The target was an HPt domain-containing protein from Cyanobacteriota.

Target sequence: MVRLIVESQLYLYLLSKSDFFSADRSLEIHVELDRLHEVSLGQVELQRELLQTLIEVIQVNLDTIQYALETRDCVTLARCAHQIKGASANVGVPSVQAIAAELECRAIAQNLSDTADLLAALKNQELGLYVFIANHLSE

Starting nanobody, numbered sequentially along the chain: EVQLVESGGGLVQPGRSLTLSCAASGFSIRFSVSGWYRQAPGKQRELVAAIVASSTDYADSVKGRFTISRDNAKNSIYLQMNSLRPEDTALYYCAAQLLNKEADYWGQGTQVTVSS

Here is the predicted structure of the unmutated complex.
């Protein structure tokens, strides 16, 4: 067994966040490798680009979702959740897809109770994508 | 070429505020783990604030007083420092680690001195 020696202080910080995710099953990132390989044609660089695009979709929509929750704008919330759901399904990240689908469902039903937990879970999934790229797709 | 350039340091009185800026070039700050470190004379360098994804974290000594932020369009991070204390006196460094790299990139540092 070869121990990785990491000299990056920020990489060690990122790893400390991944230990947090690993301790909570409901917040664990799930990347479906068969789907990711299919859409990337097995190319690691394209896999990285696709996951980075998903991160971008999540980041842009998270700001809008937070504002929509504060103003109880269910229409905007449903649209943002739908976009994240679609992007995550295309790339093969069913853990993000499931959270986005639940958030969308609640927005359509106009039932925003406990959506703070879903927002927090989505932020943790975004961080999980950063960790996945660093651990599995780094050069 | 990857480059981080800090600005905004200076001499301020206790209780005042400063904003530090860090402009990144040669990579996208969005796809990095980035933050601010500080080192006072004779002390070890310590993490002050970090930002990754949509998450932020702070050293206990600065929580509630300092705020890190990122502006992806300007490819920059910032540190808003409020209620400054003499113990905040240090050389402040901007640092970033790209998701596909193992090593940190560092700026040159900007001095913050909090003194009467």
């Amino acid at each position: 067994m070869v121990r990785l020696i990491v000299e990056s202080q920020l990489y060690l910080y990122l790893l400390s966040k991944s230990d947090f995710f690993s301790a909570d099953r409901s917040l664990e990132i799930h990347v479906e490798l068969d789907r990711l390989h299919e859409v990337s044609l097995g190319q690691v660089e394209l896999q990285r680009e696709l996951l980075q695009t998903l991160i971008e979709v999540i980041q842009v929509n998270l700001d809008t979702i937070q504002y929509a929750l504060e103003t109880r704008d269910c229409v905007t919330l449903a649209r943002c959740a739908h976009q994240i759901k679609g992007a995550s399904a295309n790339v093969g990240v069913p853990s993000v897809q499931a959270i986005a689908a639940e958030l969308e469902c609640r927005a359509i039903a106009q039932n925003l109770s406990d959506t703070a937990d879903l927002l927090a879970a989505l932020k943790n999934q975004e961080l999980g994508l950063y960790v996945f790229i660093a651990n599995h797709l780094s050069e | 070429e990857v480059q981080l350039v800090e600005s905004g340091g200076g001499l301020v009185q206790p209780g005042r505020s400063l904003t530090l800026s860090c402009a990144a070039s040669g990579f996208s700050i969005r796809f990095s783990v980035s933050g601010w470190y500080r080192q006072a004379p004779g002390k070890q360098r310590e993490l002050v604030a970090a930002i990754v994804a949509s998450s932020t974290d702070y050293a206990d000594s600065v929580k509630g007083r300092f705020t890190i932020s990122r502006d992806n369009a300007k490819n920059s991070i910032y540190l808003q420092m409020n209620s400054l204390r003499p113990e905040d006196t240090a050389l402040y460094y901007c640092a970033a680690q790209l998701l596909n790299k193992e090593a940190d990139y560092w700026g040159q540092g900007t001095q913050v001195t909090v003194s009467s």

All structures and effects on binding described here were computed rather than measured.

The first mutant combined R to Y at position 30 with D to Y at position 104. In the binder's CDR1, R30 had formed a salt bridge with target E56 and hydrogen bonds to Q59 and, through its backbone, Y130. In CDR3, D104 had hydrogen-bonded to target S8 and the backbone of Q9 and L10. Following these substitutions, the target was predicted to be bound less well than by the starting design. No reliable pose emerged. Two charged partners for the target had gone at once, and either loss could have mattered.

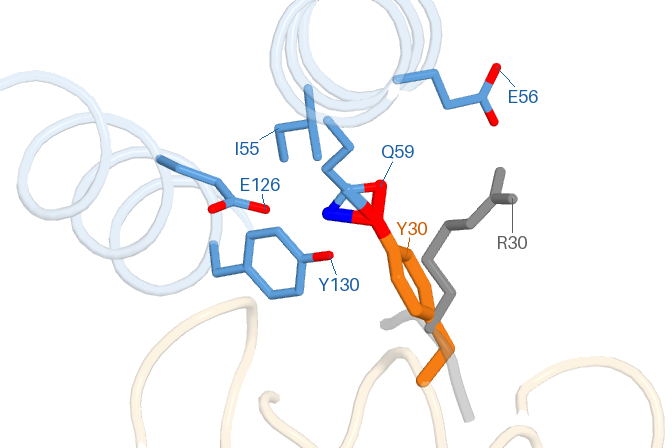
R to Y at position 30 near target E56, Q59 and Y130, with the old side chain gray, the new one orange and target residues blue. These views use one predicted model apiece and draw its polar contacts as dashes; the text counts only contacts that most of the models share.

Next came R to Y at position 30 alone, replacing the partner of target E56 and Q59 while keeping binder D104. This mutant was predicted to bind less avidly than the start. Its placement was uncertain, but tyrosine cannot supply a positive charge to pair with E56, which may be part of the reason.

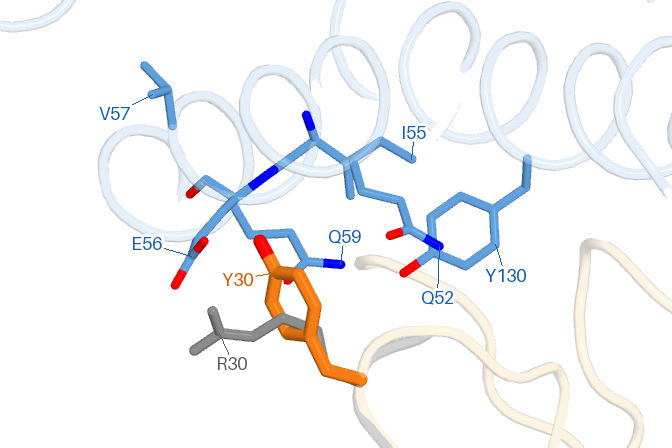
R to Y at position 30, laid onto the earlier design's pose, with target E56, Q59 and Y130.

A to N at position 53 was paired with N to D at position 100. In CDR2, A53 had rested against target E126 and Y130, while N100 in CDR3 had hydrogen-bonded to target E139. With both substitutions, the nanobody was expected to bind more weakly. The complex could not be modelled with confidence. Aspartate might have repelled E139, or asparagine might have crowded the alanine's site.

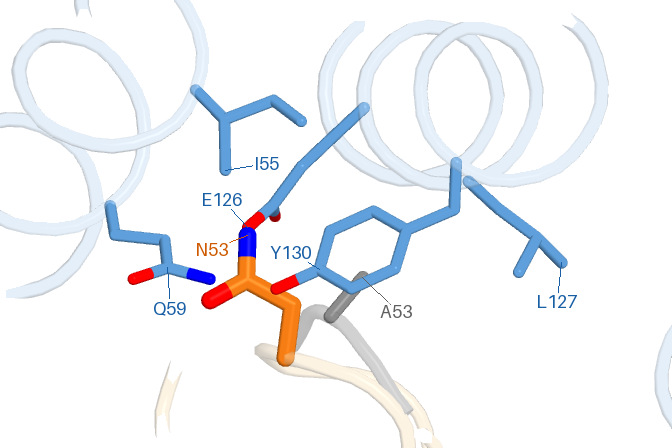
A to N at position 53, overlaid on the earlier design's pose, with target E126, L127 and Y130.

Another mutant carried F to T at position 31 and A to V at position 53. Binder F31 had lain against target Q52 and I55, and A53 against E126 and Y130. The target was predicted to be bound less well than by the start. There was no trustworthy structure to inspect, so lost aromatic packing at 31 and added bulk at 53 both remained plausible causes.

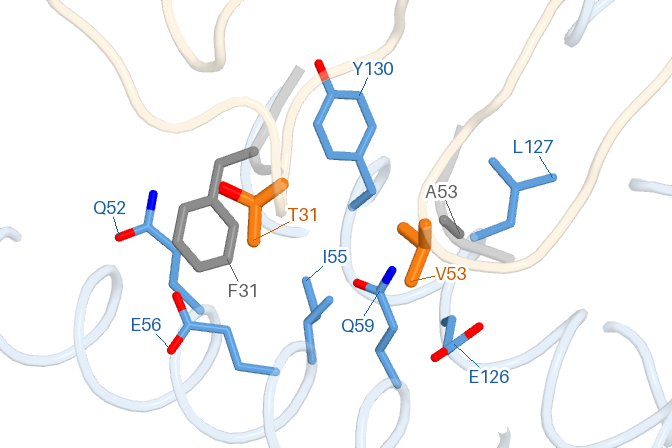
A to V at position 53 and F to T at position 31, with target Q52, I55, E126 and Y130.

V to Y at position 33 changed a CDR1 residue that had touched the target's helical L10 and L14. The mutant was expected to bind less avidly than the start, which remained the best design so far. Its binding geometry was unresolved, though a large ring may simply not have fitted where a compact valine met two leucines.

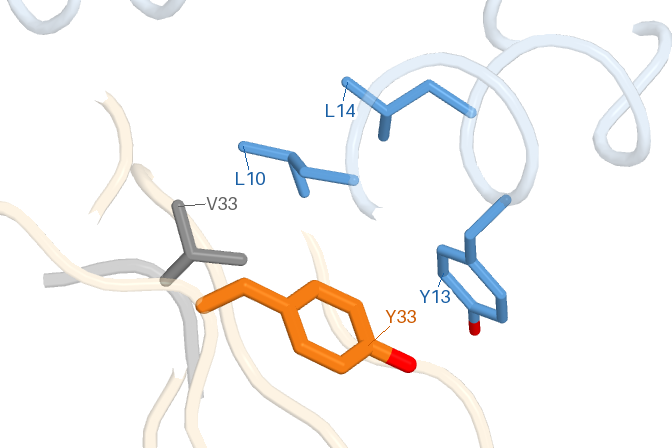
V to Y at position 33, with target L10, Y13 and L14.

E to K at position 102 reversed the charge of a CDR3 residue that had only grazed target S8. After this substitution, the nanobody was predicted to bind far more strongly, and it became the best design so far. K102 hydrogen-bonded to the backbone of target A134. Lysine can donate such a bond where glutamate cannot, and its positive charge probably also suited the nearby end of the target chain, which carries E139.

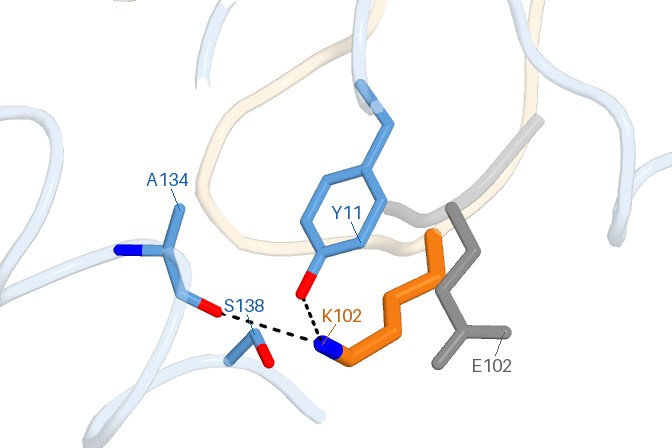
E to K at position 102, with target Y11, A134 and S138.

With K102 carried forward, R to V at position 30 was combined with V to M at position 52. R30 had engaged target E56, Q59 and Y130, and V52 in CDR2 had nestled against target Y13, L127 and Y130. In the prediction, the target was bound far less well than by the best design so far. No dependable pose was found. Valine could not reproduce arginine's polar reach, and methionine may have been too long for its site, but the two effects were not separated.

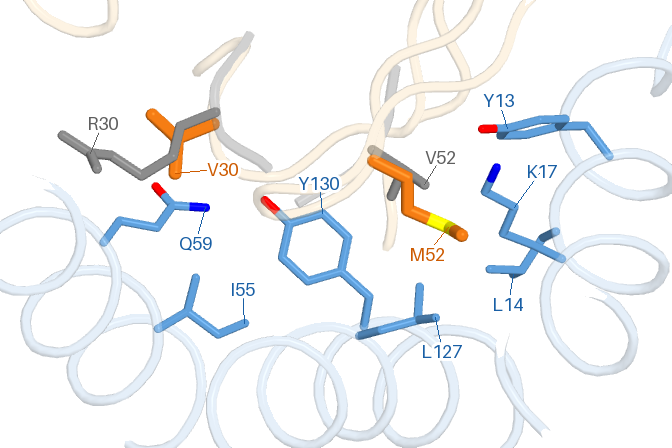
V to M at position 52 and R to V at position 30, with target Y13, Q59, L127 and Y130.

A to W at position 50 came with Q to I at position 97. A50 in CDR2 had touched target Y13, and Q97 in CDR3 had touched target L10 and Y11. This mutant was computed to bind less avidly than the best design so far. W50 reached both Y13 and L14, and I97 kept the glutamine's partners. Elsewhere, however, binder Y37 lost target Q9 and binder L99 lost target I133, suggesting that one or both substitutions had shifted the fit.

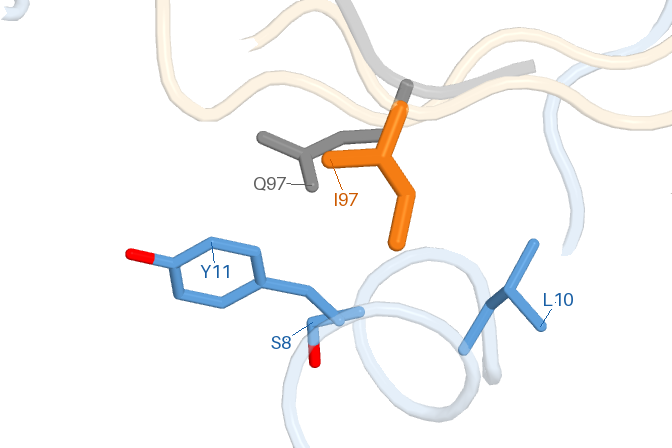
Q to I at position 97, with target S8, L10 and Y11.

The next pair was A to K at position 53 and A to S at position 95. A53 had sat against target E126, L127 and Y130, while A95 in CDR3 had just brushed target L10. Afterward, the nanobody was predicted to bind far more weakly, and it could not be placed reliably. Lysine might look like a natural partner for E126, but there may have been no room for it. A cost from the serine could not be excluded.

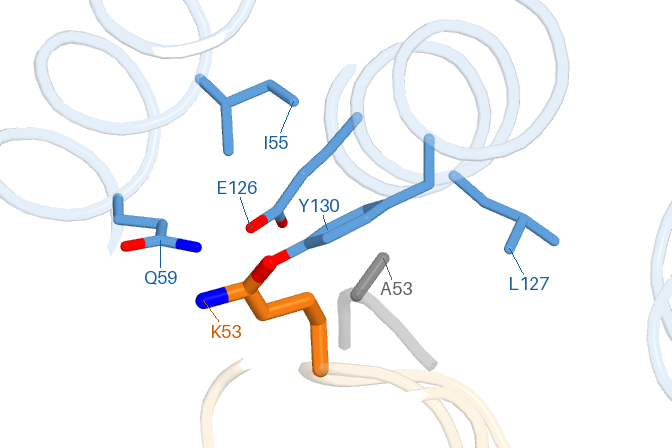
A to K at position 53, with target E126, L127 and Y130.

Q to N at position 97 and N to S at position 100 shortened two CDR3 side chains. Q97 had leaned on target L10 and Y11, while N100 had touched target R48 and shared a backbone-to-backbone hydrogen bond with E139. The target was predicted to be bound better than by the best design so far, and both substitutions were carried forward alongside K102. N97 kept L10 and gained a hydrogen bond to target S8, while S100 preserved both of its predecessor's contacts. Binder V52 also gained target L14, and binder L99 gained target A134. The shorter side chains may have let the surfaces settle together, though neither could be credited alone.

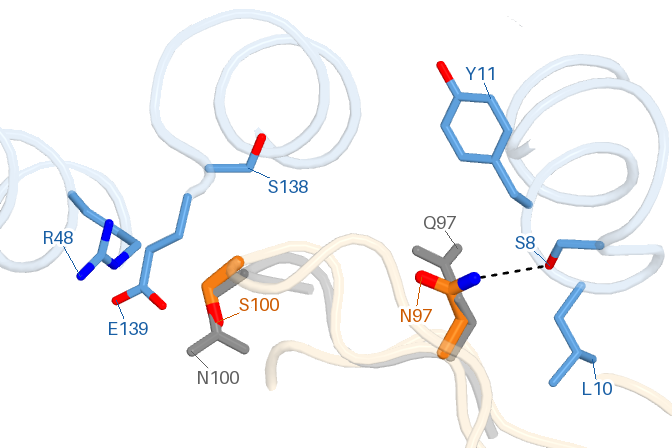
Q to N at position 97 and N to S at position 100, with target S8, L10, R48 and E139.

On this background, D to Y at position 104 replaced a side chain that had hydrogen-bonded to target S8. The mutant was predicted to bind far less avidly than the best design so far. Y104 lay against S8 and L10 without that bond. Despite some new contacts elsewhere, binder N97 lost target L10, V33 lost target Y13, and R30 lost its salt bridge. The bulky ring seemed both to remove a polar anchor and to disturb the wider interface.

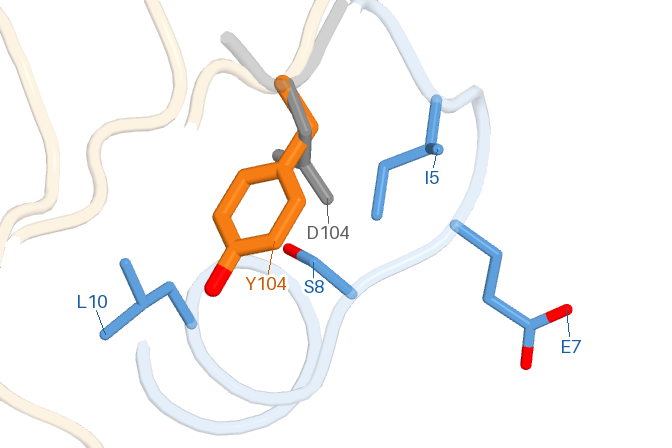
D to Y at position 104, with target S8 and L10.

S to P at position 54 altered a CDR2 residue that had hydrogen-bonded to target E126. With proline there, the nanobody was expected to bind more weakly. P54 touched target K123 and L127 instead, and the neighbouring binder A53 came away from E126 and Y130. Proline has neither a hydroxyl nor a backbone NH to offer a glutamate, and its rigid ring may have reshaped the loop.

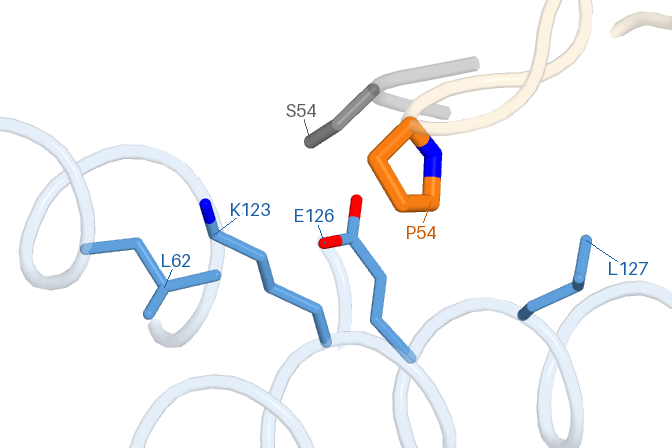
S to P at position 54, with target K123, E126 and L127.

D to H at position 104 again exchanged the aspartate that had bonded to target S8. The target was predicted to be bound far less well than by the best design so far. H104 made only glancing contact with S8 and L10, and binder N97 again lost L10. Both rings tried here gave up the S8 hydrogen bond, suggesting that the site suited a short, charged acceptor.

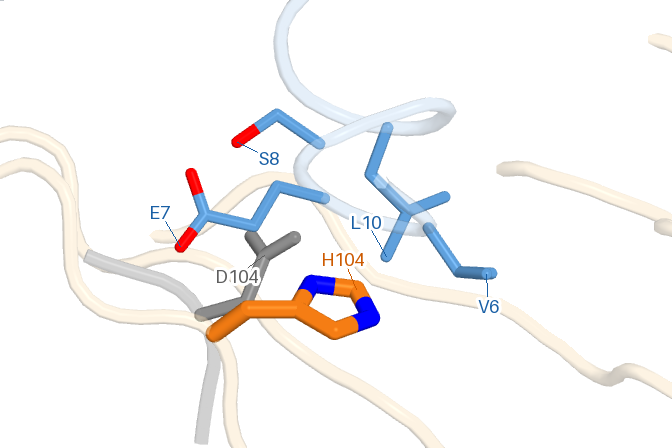
D to H at position 104, with target E7, S8 and L10.

R to N at position 30 was tried with D to Q at position 57. R30 had formed its salt bridge with target E56, while D57 in CDR2 had formed one with target K17 and touched Y13. This mutant was computed to bind far less avidly than the best design so far. N30 hydrogen-bonded to target Q59 and Y130, and Q57 still touched Y13, but both salt bridges were gone. Neutral amides apparently could not stand in for the two charges, although each one's share of the loss was unknown.

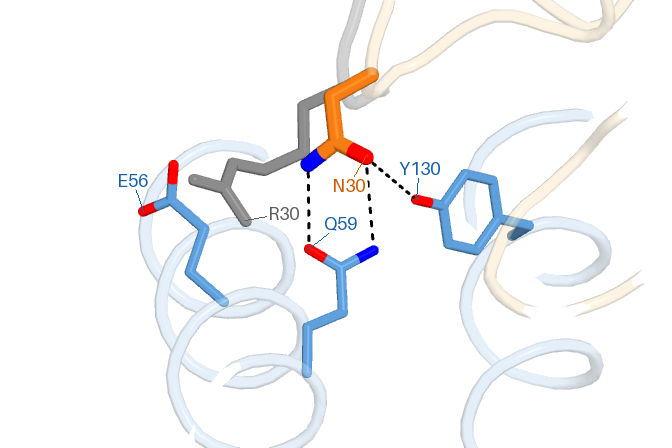
R to N at position 30, with target E56, Q59 and Y130.

V to H at position 52 replaced a side chain tucked among target Y13, L14 and Y130. Following the substitution, the nanobody was predicted to bind far more weakly. H52 kept Y13 and met K17 but lost L14 and Y130. New contacts from binder S54 and W106 did not compensate. The larger, polar ring was probably a poor match for this hydrophobic patch.

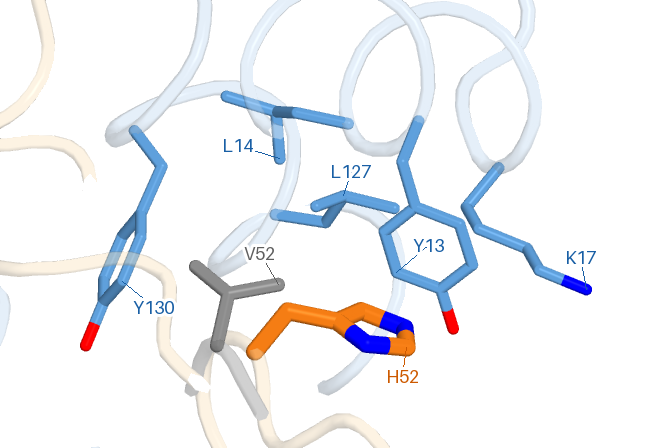
V to H at position 52, with target Y13, L14, K17 and Y130.

A to K at position 53 returned, this time with K to W at position 102. A53 had contacted target E126 and Y130, and K102 had by now settled against target S138. The target was expected to be bound far less well than by the best design so far. No credible pose was available to explain why. Crowding at 53 would fit the other mutants that enlarged this alanine, but removing the charge at 102 could also have contributed.

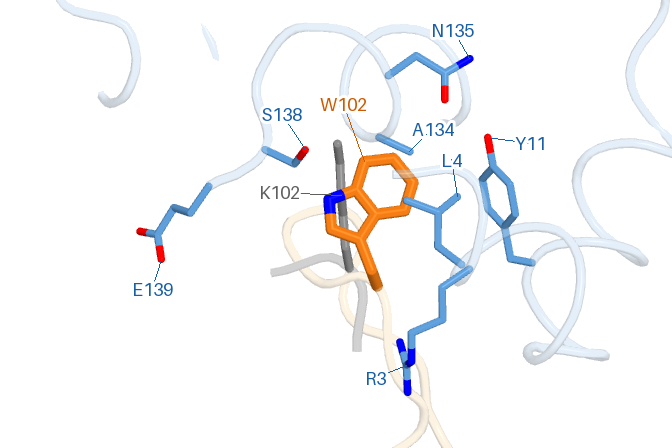
K to W at position 102, superimposed on the earlier design's pose, with target Y11, A134, S138 and E139.

T to W at position 56 enlarged a CDR2 residue whose backbone had hydrogen-bonded to target Y13. The mutant was predicted to bind about as well as the best design so far and was not carried forward. W56 made the same bond. Because the contact ran through the backbone, the side chain probably mattered little.

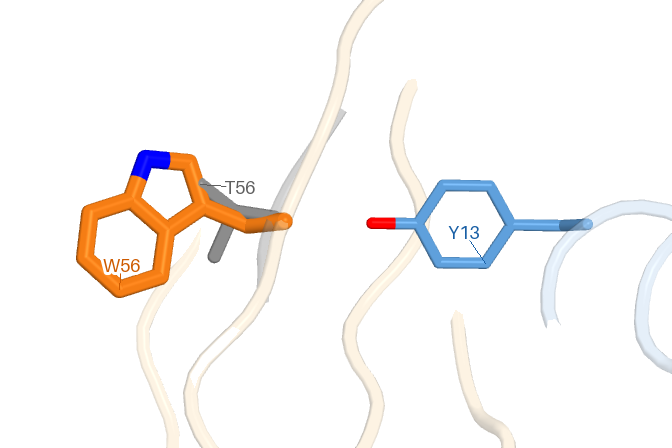
T to W at position 56, with target Y13.

F to L at position 31 was combined with N to L at position 97. F31 had rested on target Q52 and I55, while N97 had bonded to target S8 and touched L10. The nanobody was expected to bind about as strongly as before, and neither substitution was kept. L31 retained both partners, and L97 touched L10 and Y11 without the S8 bond. Binder K101 gained a salt bridge with target E139, and K102 reached target Y11 and N135. Meanwhile, binder R30 lost its salt bridge, and V52 and L99 lost some packing. These gains and losses may have cancelled out.

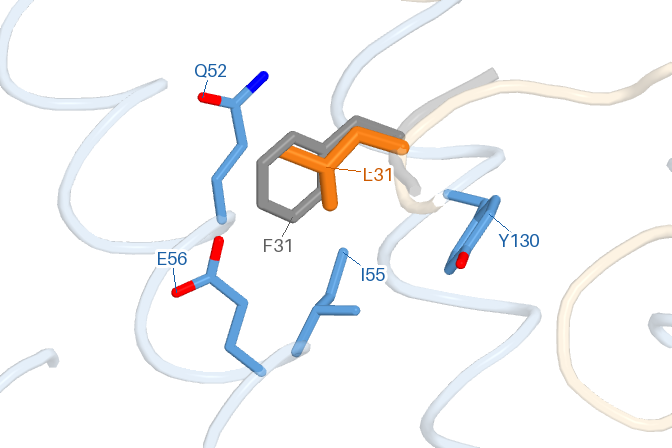
F to L at position 31, with target Q52 and I55.

The best design overall carried E to K at position 102, Q to N at position 97 and N to S at position 100. It had a confidently modelled interface and was predicted to bind far better than the start.

Final sequence: EVQLVESGGGLVQPGRSLTLSCAASGFSIRFSVSGWYRQAPGKQRELVAAIVASSTDYADSVKGRFTISRDNAKNSIYLQMNSLRPEDTALYYCAANLLSKKADYWGQGTQVTVSS

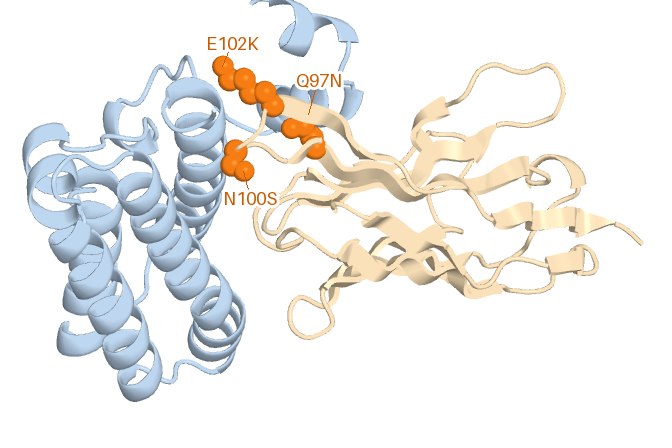
The whole final complex, with the target pale blue, the binder pale orange and side chains that differ from the start as orange spheres.

Taken together, the predictions favored compact, nonpolar side chains against the target's L10, Y13, L14 and Y130, supplied by binder V33, A50, V52, A53 and L99. Tyrosine at 33 and histidine at 52 each lowered predicted binding alone. Larger residues at 50 and 53 also fared worse, though only ever tested alongside other substitutions. Position 31 covered target Q52 and I55 with phenylalanine or, in one paired mutant, leucine, and position 56 tolerated even tryptophan.

Around that core, the predictions favored specific polar partners: binder D104 for target S8, S54 for target E126, R30 for target E56 and Q59, and, less certainly, D57 for target K17. In CDR3, they strongly preferred lysine to glutamate at 102, near the end of the target chain, and favored the short, polar N97 and S100 as a pair. They argued against crowding the core, putting tyrosine or histidine at 104 or proline at 54, and giving up the arginine at 30.